Minibinder mutations at the strand face of a Paenibacillus NIPSNAP protein

The site on this Paenibacillus NIPSNAP protein posed a problem of mixed chemistry. Its strands displayed aromatic and aliphatic side chains among charged ones, and its loops carried glutamates, lysines and exposed backbone. A binder for such a surface has to cover nonpolar groups without leaving polar ones cut off from both water and partners.

Target sequence, possibly a single domain of the protein: MGIVFAEYRIDAASRTDYLTWAAVLKQEHARLEVYEGTEQPNLFVEIWSGLSDEEYAALKTARIGGGGGEASDGPADGRLDGWRTMERWVVGGRGKIHMWQFKPIEAEKA

Starting design, an 82-residue minibinder: SALTEEQREELMENFENFLNYYFQYYEEDDEDGDFSIKDYEIMKEVLQSVLAEAAKQGLPSEEITKIILLAMVEYIWKIRDA

Predicted complex (target, then binder):
Amino acid sequence: MGIVFAEYRIDAASRTDYLTWAAVLKQEHARLEVYEGTEQPNLFVEIWSGLSDEEYAALKTARIGGGGGEASDGPADGRLDGWRTMERWVVGGRGKIHMWQFKPIEAEKA
Amino acid sequence: SALTEEQREELMENFENFLNYYFQYYEEDDEDGDFSIKDYEIMKEVLQSVLAEAAKQGLPSEEITKIILLAMVEYIWKIRDA
């Protein structure tokens, strides 16, 4: 369980389309927050709370391919609920979506 | 409510790994990056300062993590783009 971070820059011409897409995404995912840079317009950060390691791996694969081919090998997965849509708006494409996981701090440190 | 020394060390380690990711990414993959070792050290010092202030306020570690993450991402892009 932890925080999953996704960060990318959205092309300025696509800002309105992205904001519409992100609003729907937030309605569909209660664990998602989206922020925009205060001094960097169109720099967006997704923060996902409470994802398991398995959920993170699946999200990373869906968003950036995570190793190339495991999660999405077919040309039309039918269930890509907008990930392929938003990639066109990312400056540099999906390869410029940076993802990282932060683990919670727990008392069980050995 | 205040973070223990062990909790601060874990947060520092997590953020150092995060910074190493960005440092390597911009150094190797995108030659127009100006992310230097000095910038890395500055961000580590900022991280320590934010951790100390957040601990004084008794913020949960999850909120501290979000605050620092967002601040560092914006700083990285600020030194890179403008």

All structures and binding outcomes described here were computed, and none was measured. Each mutant was made from and compared with the parent, meaning the best design up to that point. The first parent was the starting design, which could not be placed on the target with confidence.

1. F15G+Y21F was computed to be unfavorable. In binder helix 1, one aromatic residue became a glycine, which tends to destabilize helices, and another lost its hydroxyl. Neither design had a reliable binding position, so contacts could not explain the difference.

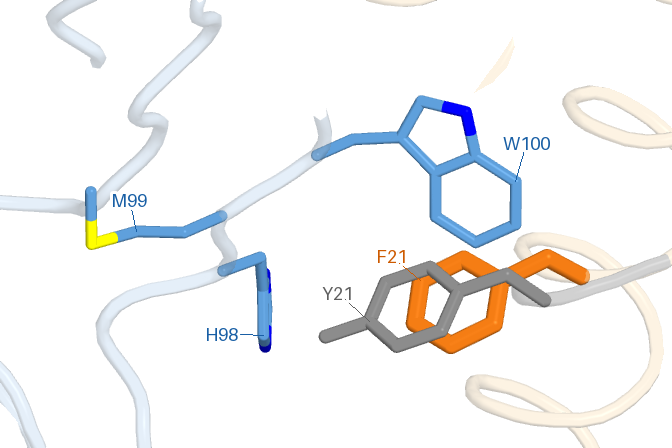
Y21F is shown with target His98, Met99 and Trp100, with the old side chain gray, the new one orange and target residues blue. Only one of the repeated predictions is pictured each time, with dashes for its possible hydrogen bonds; some don't hold up in repeat predictions, and the text doesn't count them.

2. T4S+E6R+N14Q gave a large predicted gain and became the parent. The binder now took up a defined position. Its loop residue Ser4 hydrogen-bonded to target Glu108. On helix 1, Arg6 formed a salt bridge with the same glutamate and a hydrogen bond to the target backbone at Glu106, while Gln14 bonded to the backbone at Lys103. Charge reversal beside an acidic loop and the longer reach of glutamine may both have helped, but no mutation was tested alone.

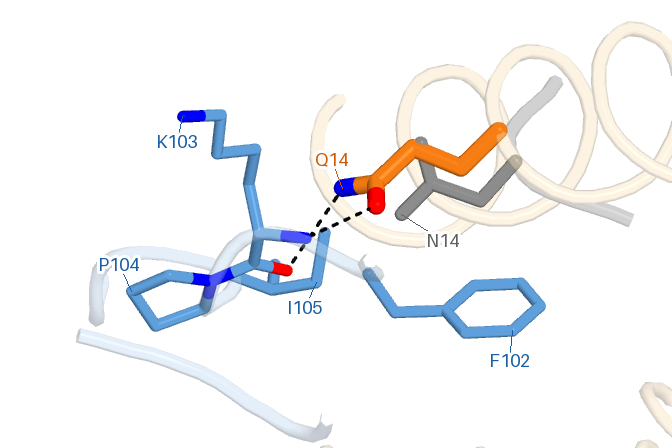
N14Q is shown with target Phe102, Lys103, Pro104 and Ile105.

3. N17H+L70N made predicted binding much weaker, and the binder's placement became uncertain. Binder Asn17 had only grazed target Trp100, whereas Leu70 on helix 3 had rested against target Tyr35 and Val45. Putting a polar amide on that nonpolar patch was the likelier cause.

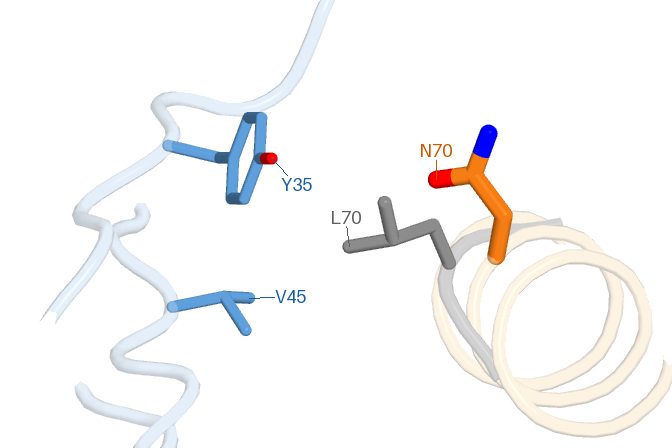
L70N is shown with target Tyr35 and Val45.

4. With Q14L+E31K+E74M, the modelled interface deteriorated sharply, leaving no dependable arrangement. Leucine could not reproduce the side-chain bond from Gln14 to the target Lys103 backbone. Binder loop residue Glu31 had paired with target Lys96, which a lysine might repel. Binder Glu74 had lain against target Gly37 and bonded to the Thr38 backbone. These effects could not be separated.

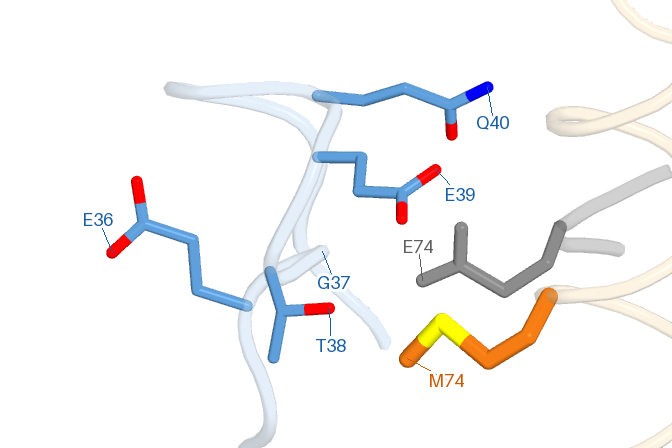
E74M is shown with target residues Glu36 through Gln40.

5. Q7K+E10D produced a large predicted loss, and the complex was no longer well defined. Both helix 1 residues had contacted target Ile105, and Gln7 had also bonded to the target Glu106 backbone. Lysine lacks an amide and aspartate is shorter than glutamate, so the fit to this loop may have been disturbed.

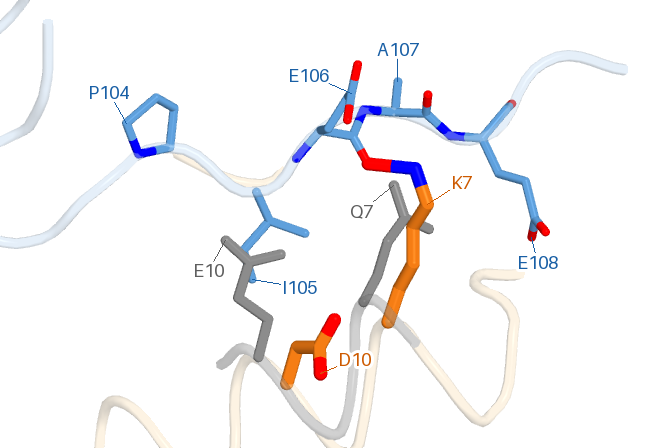
Q7K+E10D is shown with target residues Pro104 through Glu108.

6. Y25F+R80K left predicted binding about the same, and the parent was kept. Binder Phe25 lay against target His98 as the tyrosine had, suggesting that the hydroxyl was dispensable. Binder Lys80 did not maintain the arginine's salt bridge with target Glu7, at no evident net cost.

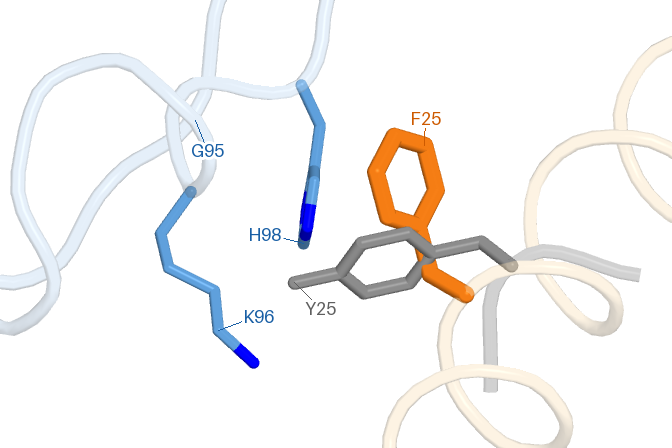
Y25F is shown with target Gly95, Lys96 and His98.

7. R6Q+E62N+E74Y was computed to be unfavorable. Binder Gln6 lost the arginine's links to target Glu106 and Glu108, and binder Ser4 also released Glu108. Position 62 still only brushed target Ile3. Binder Tyr74 traded contacts with target Gly37 and Thr38 for Glu39 and Gln40, hydrogen-bonding to Glu39. The loosened hold on the acidic loop plausibly contributed.

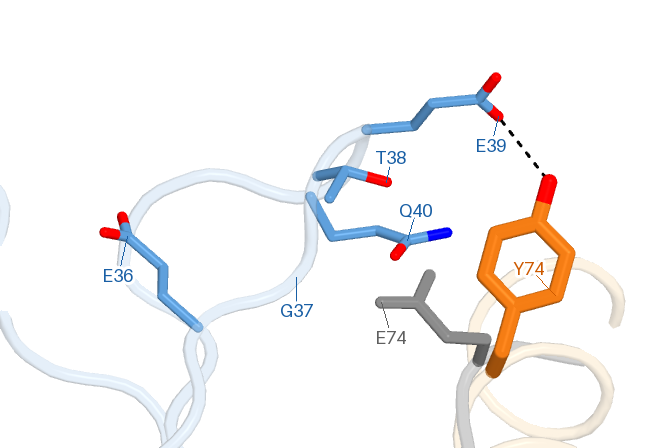
E74Y is shown with target residues Glu36 through Gln40.

8. S61A+L69V was computed to be neutral and was not retained. On helix 3, Ala61 still met target Ile105, Val69 still met target Phe5 and Phe102, and Val73 gained contact with target Val45. The smaller side chains apparently sufficed.

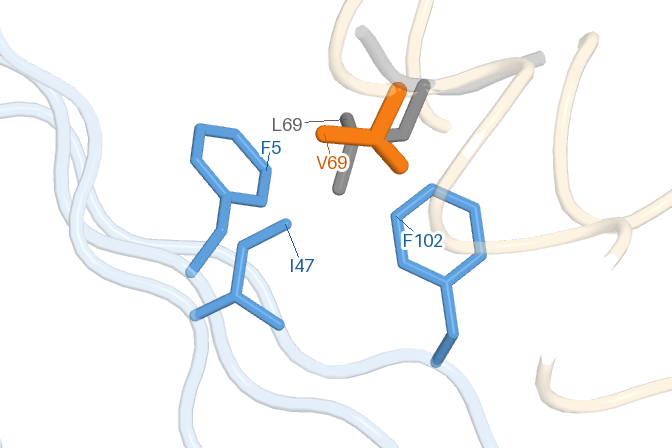
L69V is shown with target Phe5, Ile47 and Phe102.

9. Predicted binding was weaker for S61G+E62M. Binder Met62 reached target Gly2, Ile3 and Pro104, where the glutamate had only skimmed Ile3, but binder Gly61 lost contact with target Ile105. That loss, or glycine's flexibility within helix 3, may have outweighed the added packing.

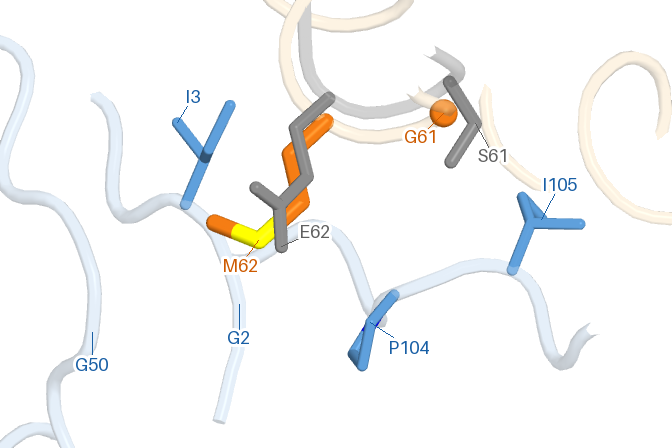
S61G+E62M is shown with target Gly2, Ile3, Pro104 and Ile105.

10. L11A+Y22L brought a predicted loss. Binder Ala11 still touched target Ile105. Binder Tyr22 had contacted target Phe5 and hydrogen-bonded to target Glu7, whereas leucine merely grazed target His98. Binder Tyr26 picked up a bond to Glu7, but binder Arg6 and Glu10 lost contacts with target Glu106 and Ile105, respectively. The smaller residues may have shifted helix 1.

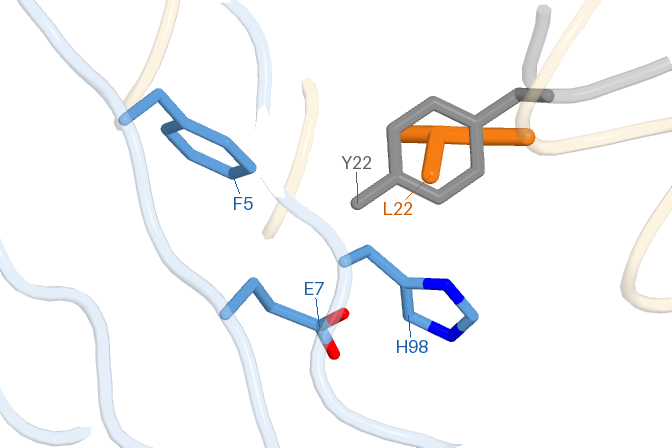
Y22L is shown with target Phe5, Glu7 and His98.

11. With R6H+Y21N+K66E, the modelled interface deteriorated. Binder His6 did not hold the target's acidic loop, although binder Asn21 stayed against target Trp100. Binder Lys66 had lain across target Ile3 and Ile47 and paired with Glu33. Glutamate kept only marginal contacts there, probably in part through repulsion by Glu33, but its share of the loss was not isolated.

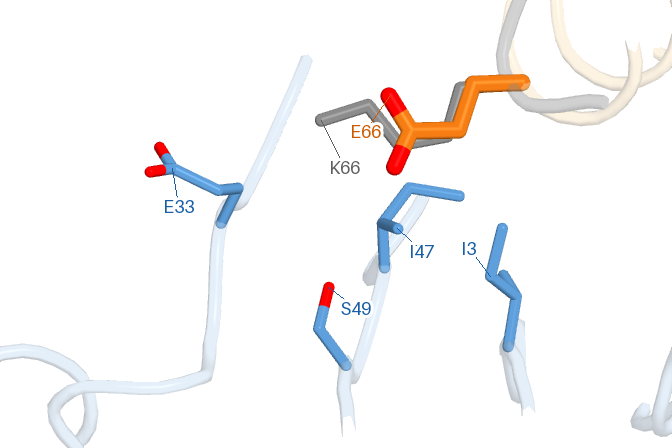
K66E is shown with target Ile3, Glu33, Ile47 and Ser49.

12. L69G+W77K was computed to be strongly favorable and became the parent. On helix 3, Trp77 had hydrogen-bonded to target Glu7 and contacted target Arg9, Gln40 and Leu43. Lysine kept the Leu43 contact and formed a salt bridge with Glu7, despite lying near the like charge of Arg9. Gly69 gave up nearly all of the leucine's packing against target Phe5 and Phe102. Elsewhere, binder Phe18 and Tyr22 left target Phe5, binder Asn17 settled against target Trp100, and binder Tyr21 and Lys66 gained hydrogen bonds to target His98 and Ser49, respectively. Reduced bulk may have let the helices reseat, but the gain belonged to the pair.

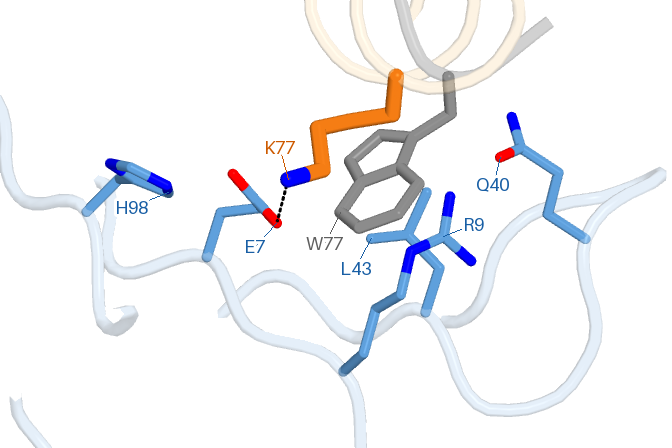
W77K is shown with target Glu7, Arg9, Gln40, Leu43 and His98.

13. E10Q+T65I+D81N made no clear predicted difference and was set aside. Binder Gln10 added a bond to the target Glu106 backbone, and binder Ile65 covered target Ile3 and Phe102 as threonine had. Binder Asn81 lost the salt bridge with target Arg9, perhaps offset by new contacts between that arginine and binder Lys77.

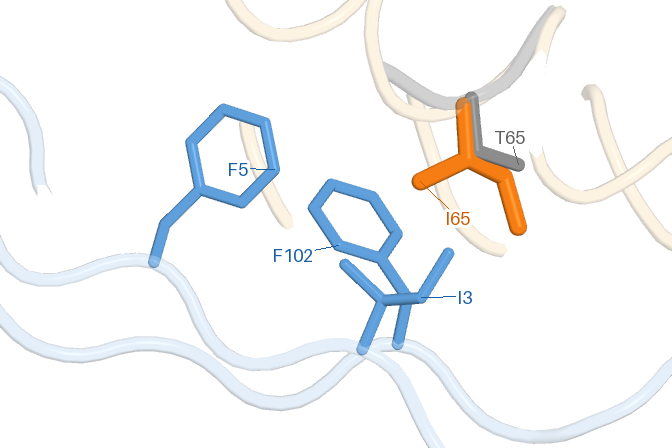
T65I is shown with target Ile3, Phe5 and Phe102.

14. Y25W+E74F was computed to be on a par with the parent, which was kept. Binder Trp25 remained against target His98. Binder Phe74 exchanged the glutamate's hydrogen bonds to target Thr38 and Glu39 for broad packing that included target Tyr35, Leu43 and Val45. Nonpolar contact seemed to compensate for the lost polar bonds.

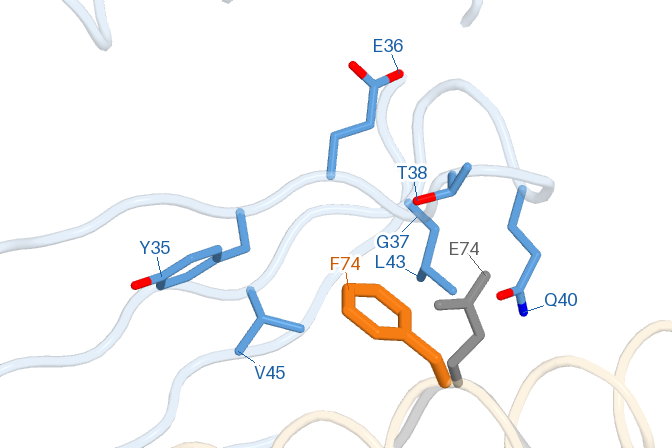
E74F is shown with target Tyr35, Gly37, Gln40, Leu43 and Val45.

15. L11I+Y22W weakened predicted binding. Binder Ile11 retained contact with target Ile105, though neighboring Glu10 lost it. Binder Trp22 still met target His98 but made no hydrogen bond to target Glu7. As with leucine at this position, the result suggested a role for the tyrosine hydroxyl, although both mutants also altered position 11.

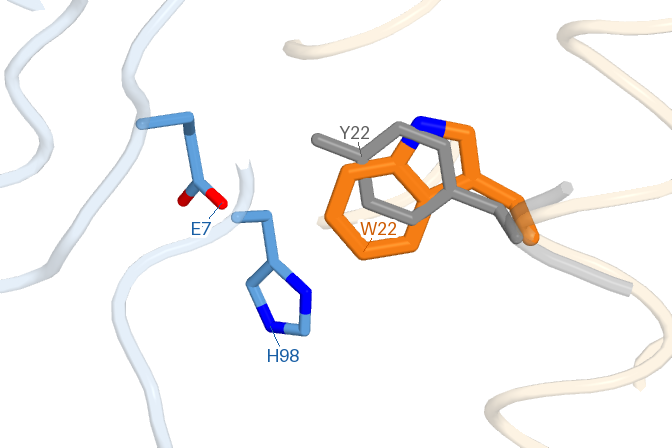
Y22W is shown with target Glu7 and His98.

16. E10Q+N17Q gave neither a predicted gain nor a loss and was not carried forward. Binder Gln10 kept contact with target Ile105 and bonded to the backbone and side chain of Glu106, while binder Gln17 stayed on target Trp100. The new hydrogen bonds may simply have replaced ones to water.

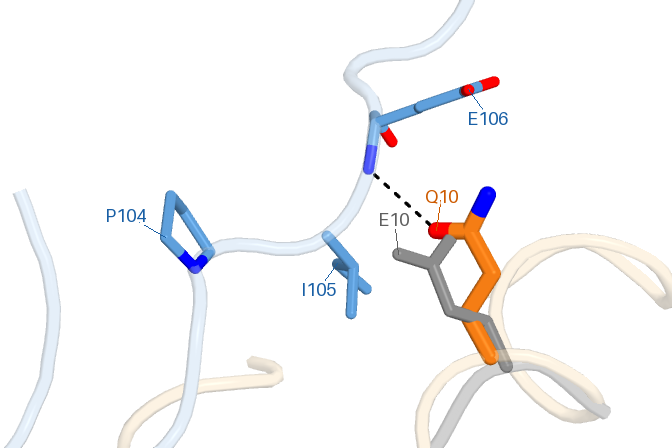
E10Q is shown with target Pro104, Ile105 and Glu106.

17. Y26F+D81M was computed to be strongly unfavorable. Binder Phe26 lost a faint contact with target His98, and binder Tyr21 and Tyr22 lost, respectively, their hydrogen bond and packing with that histidine. Binder Met81 lay against target Arg9 and Gln40 without a salt bridge. Since mutant 13 had tolerated losing that bridge, disruption around His98 or a poor fit of methionine seemed more likely.

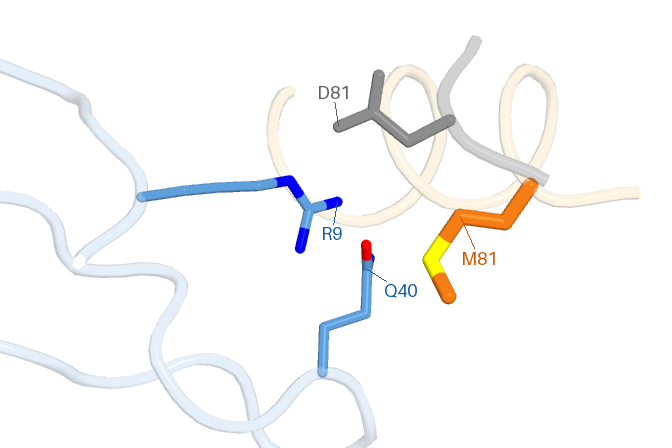
D81M is shown with target Arg9 and Gln40.

The best design was mutant 12, which carried T4S+E6R+N14Q+L69G+W77K. Its interface was modelled with confidence, and its predicted binding was much stronger than that of the starting design.

Final sequence: SALSERQREELMEQFENFLNYYFQYYEEDDEDGDFSIKDYEIMKEVLQSVLAEAAKQGLPSEEITKIIGLAMVEYIKKIRDA

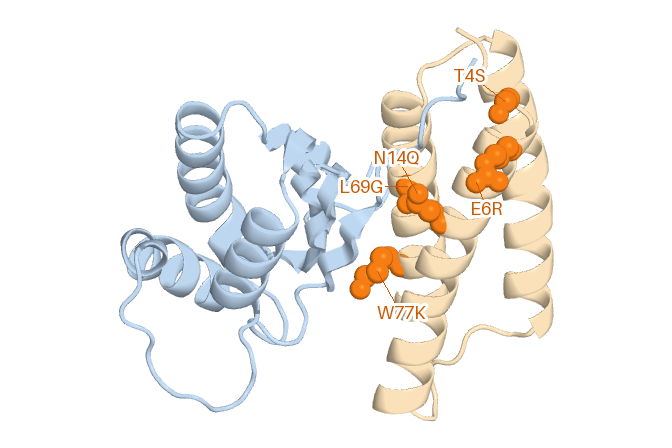
The whole final complex is shown with the target pale blue, the binder pale orange and side chains differing from the start as orange spheres.

Overall, the predictions favored a binder that held the target loop from Lys103 to Glu108 while covering the strands with helices 1 and 3. The loop was matched by hydrogen-bonding side chains at binder positions 4, 7 and 14 and by packing around target Ile105. Both mutants that replaced binder Arg6 fared worse, although it was not a steady contact in the final model. Aromatic residues at binder positions 15, 18, 21, 22 and 25 covered target His98, Trp100 and Phe102, with tyrosine at 22 also reaching target Glu7. On helix 3, the favored pattern was nonpolar Leu70 over target Tyr35 and Val45, and lysines at 66 and 77 facing target Glu33 and Glu7. Position 69 needed little bulk in the combinations tried.

The predictions argued against a polar residue at binder position 70, an acid at 66, and changes that loosened the target loop or the contacts around His98. Added contacts alone did not ensure a predicted gain. Because every mutant combined mutations, these preferences for individual positions remained inferences.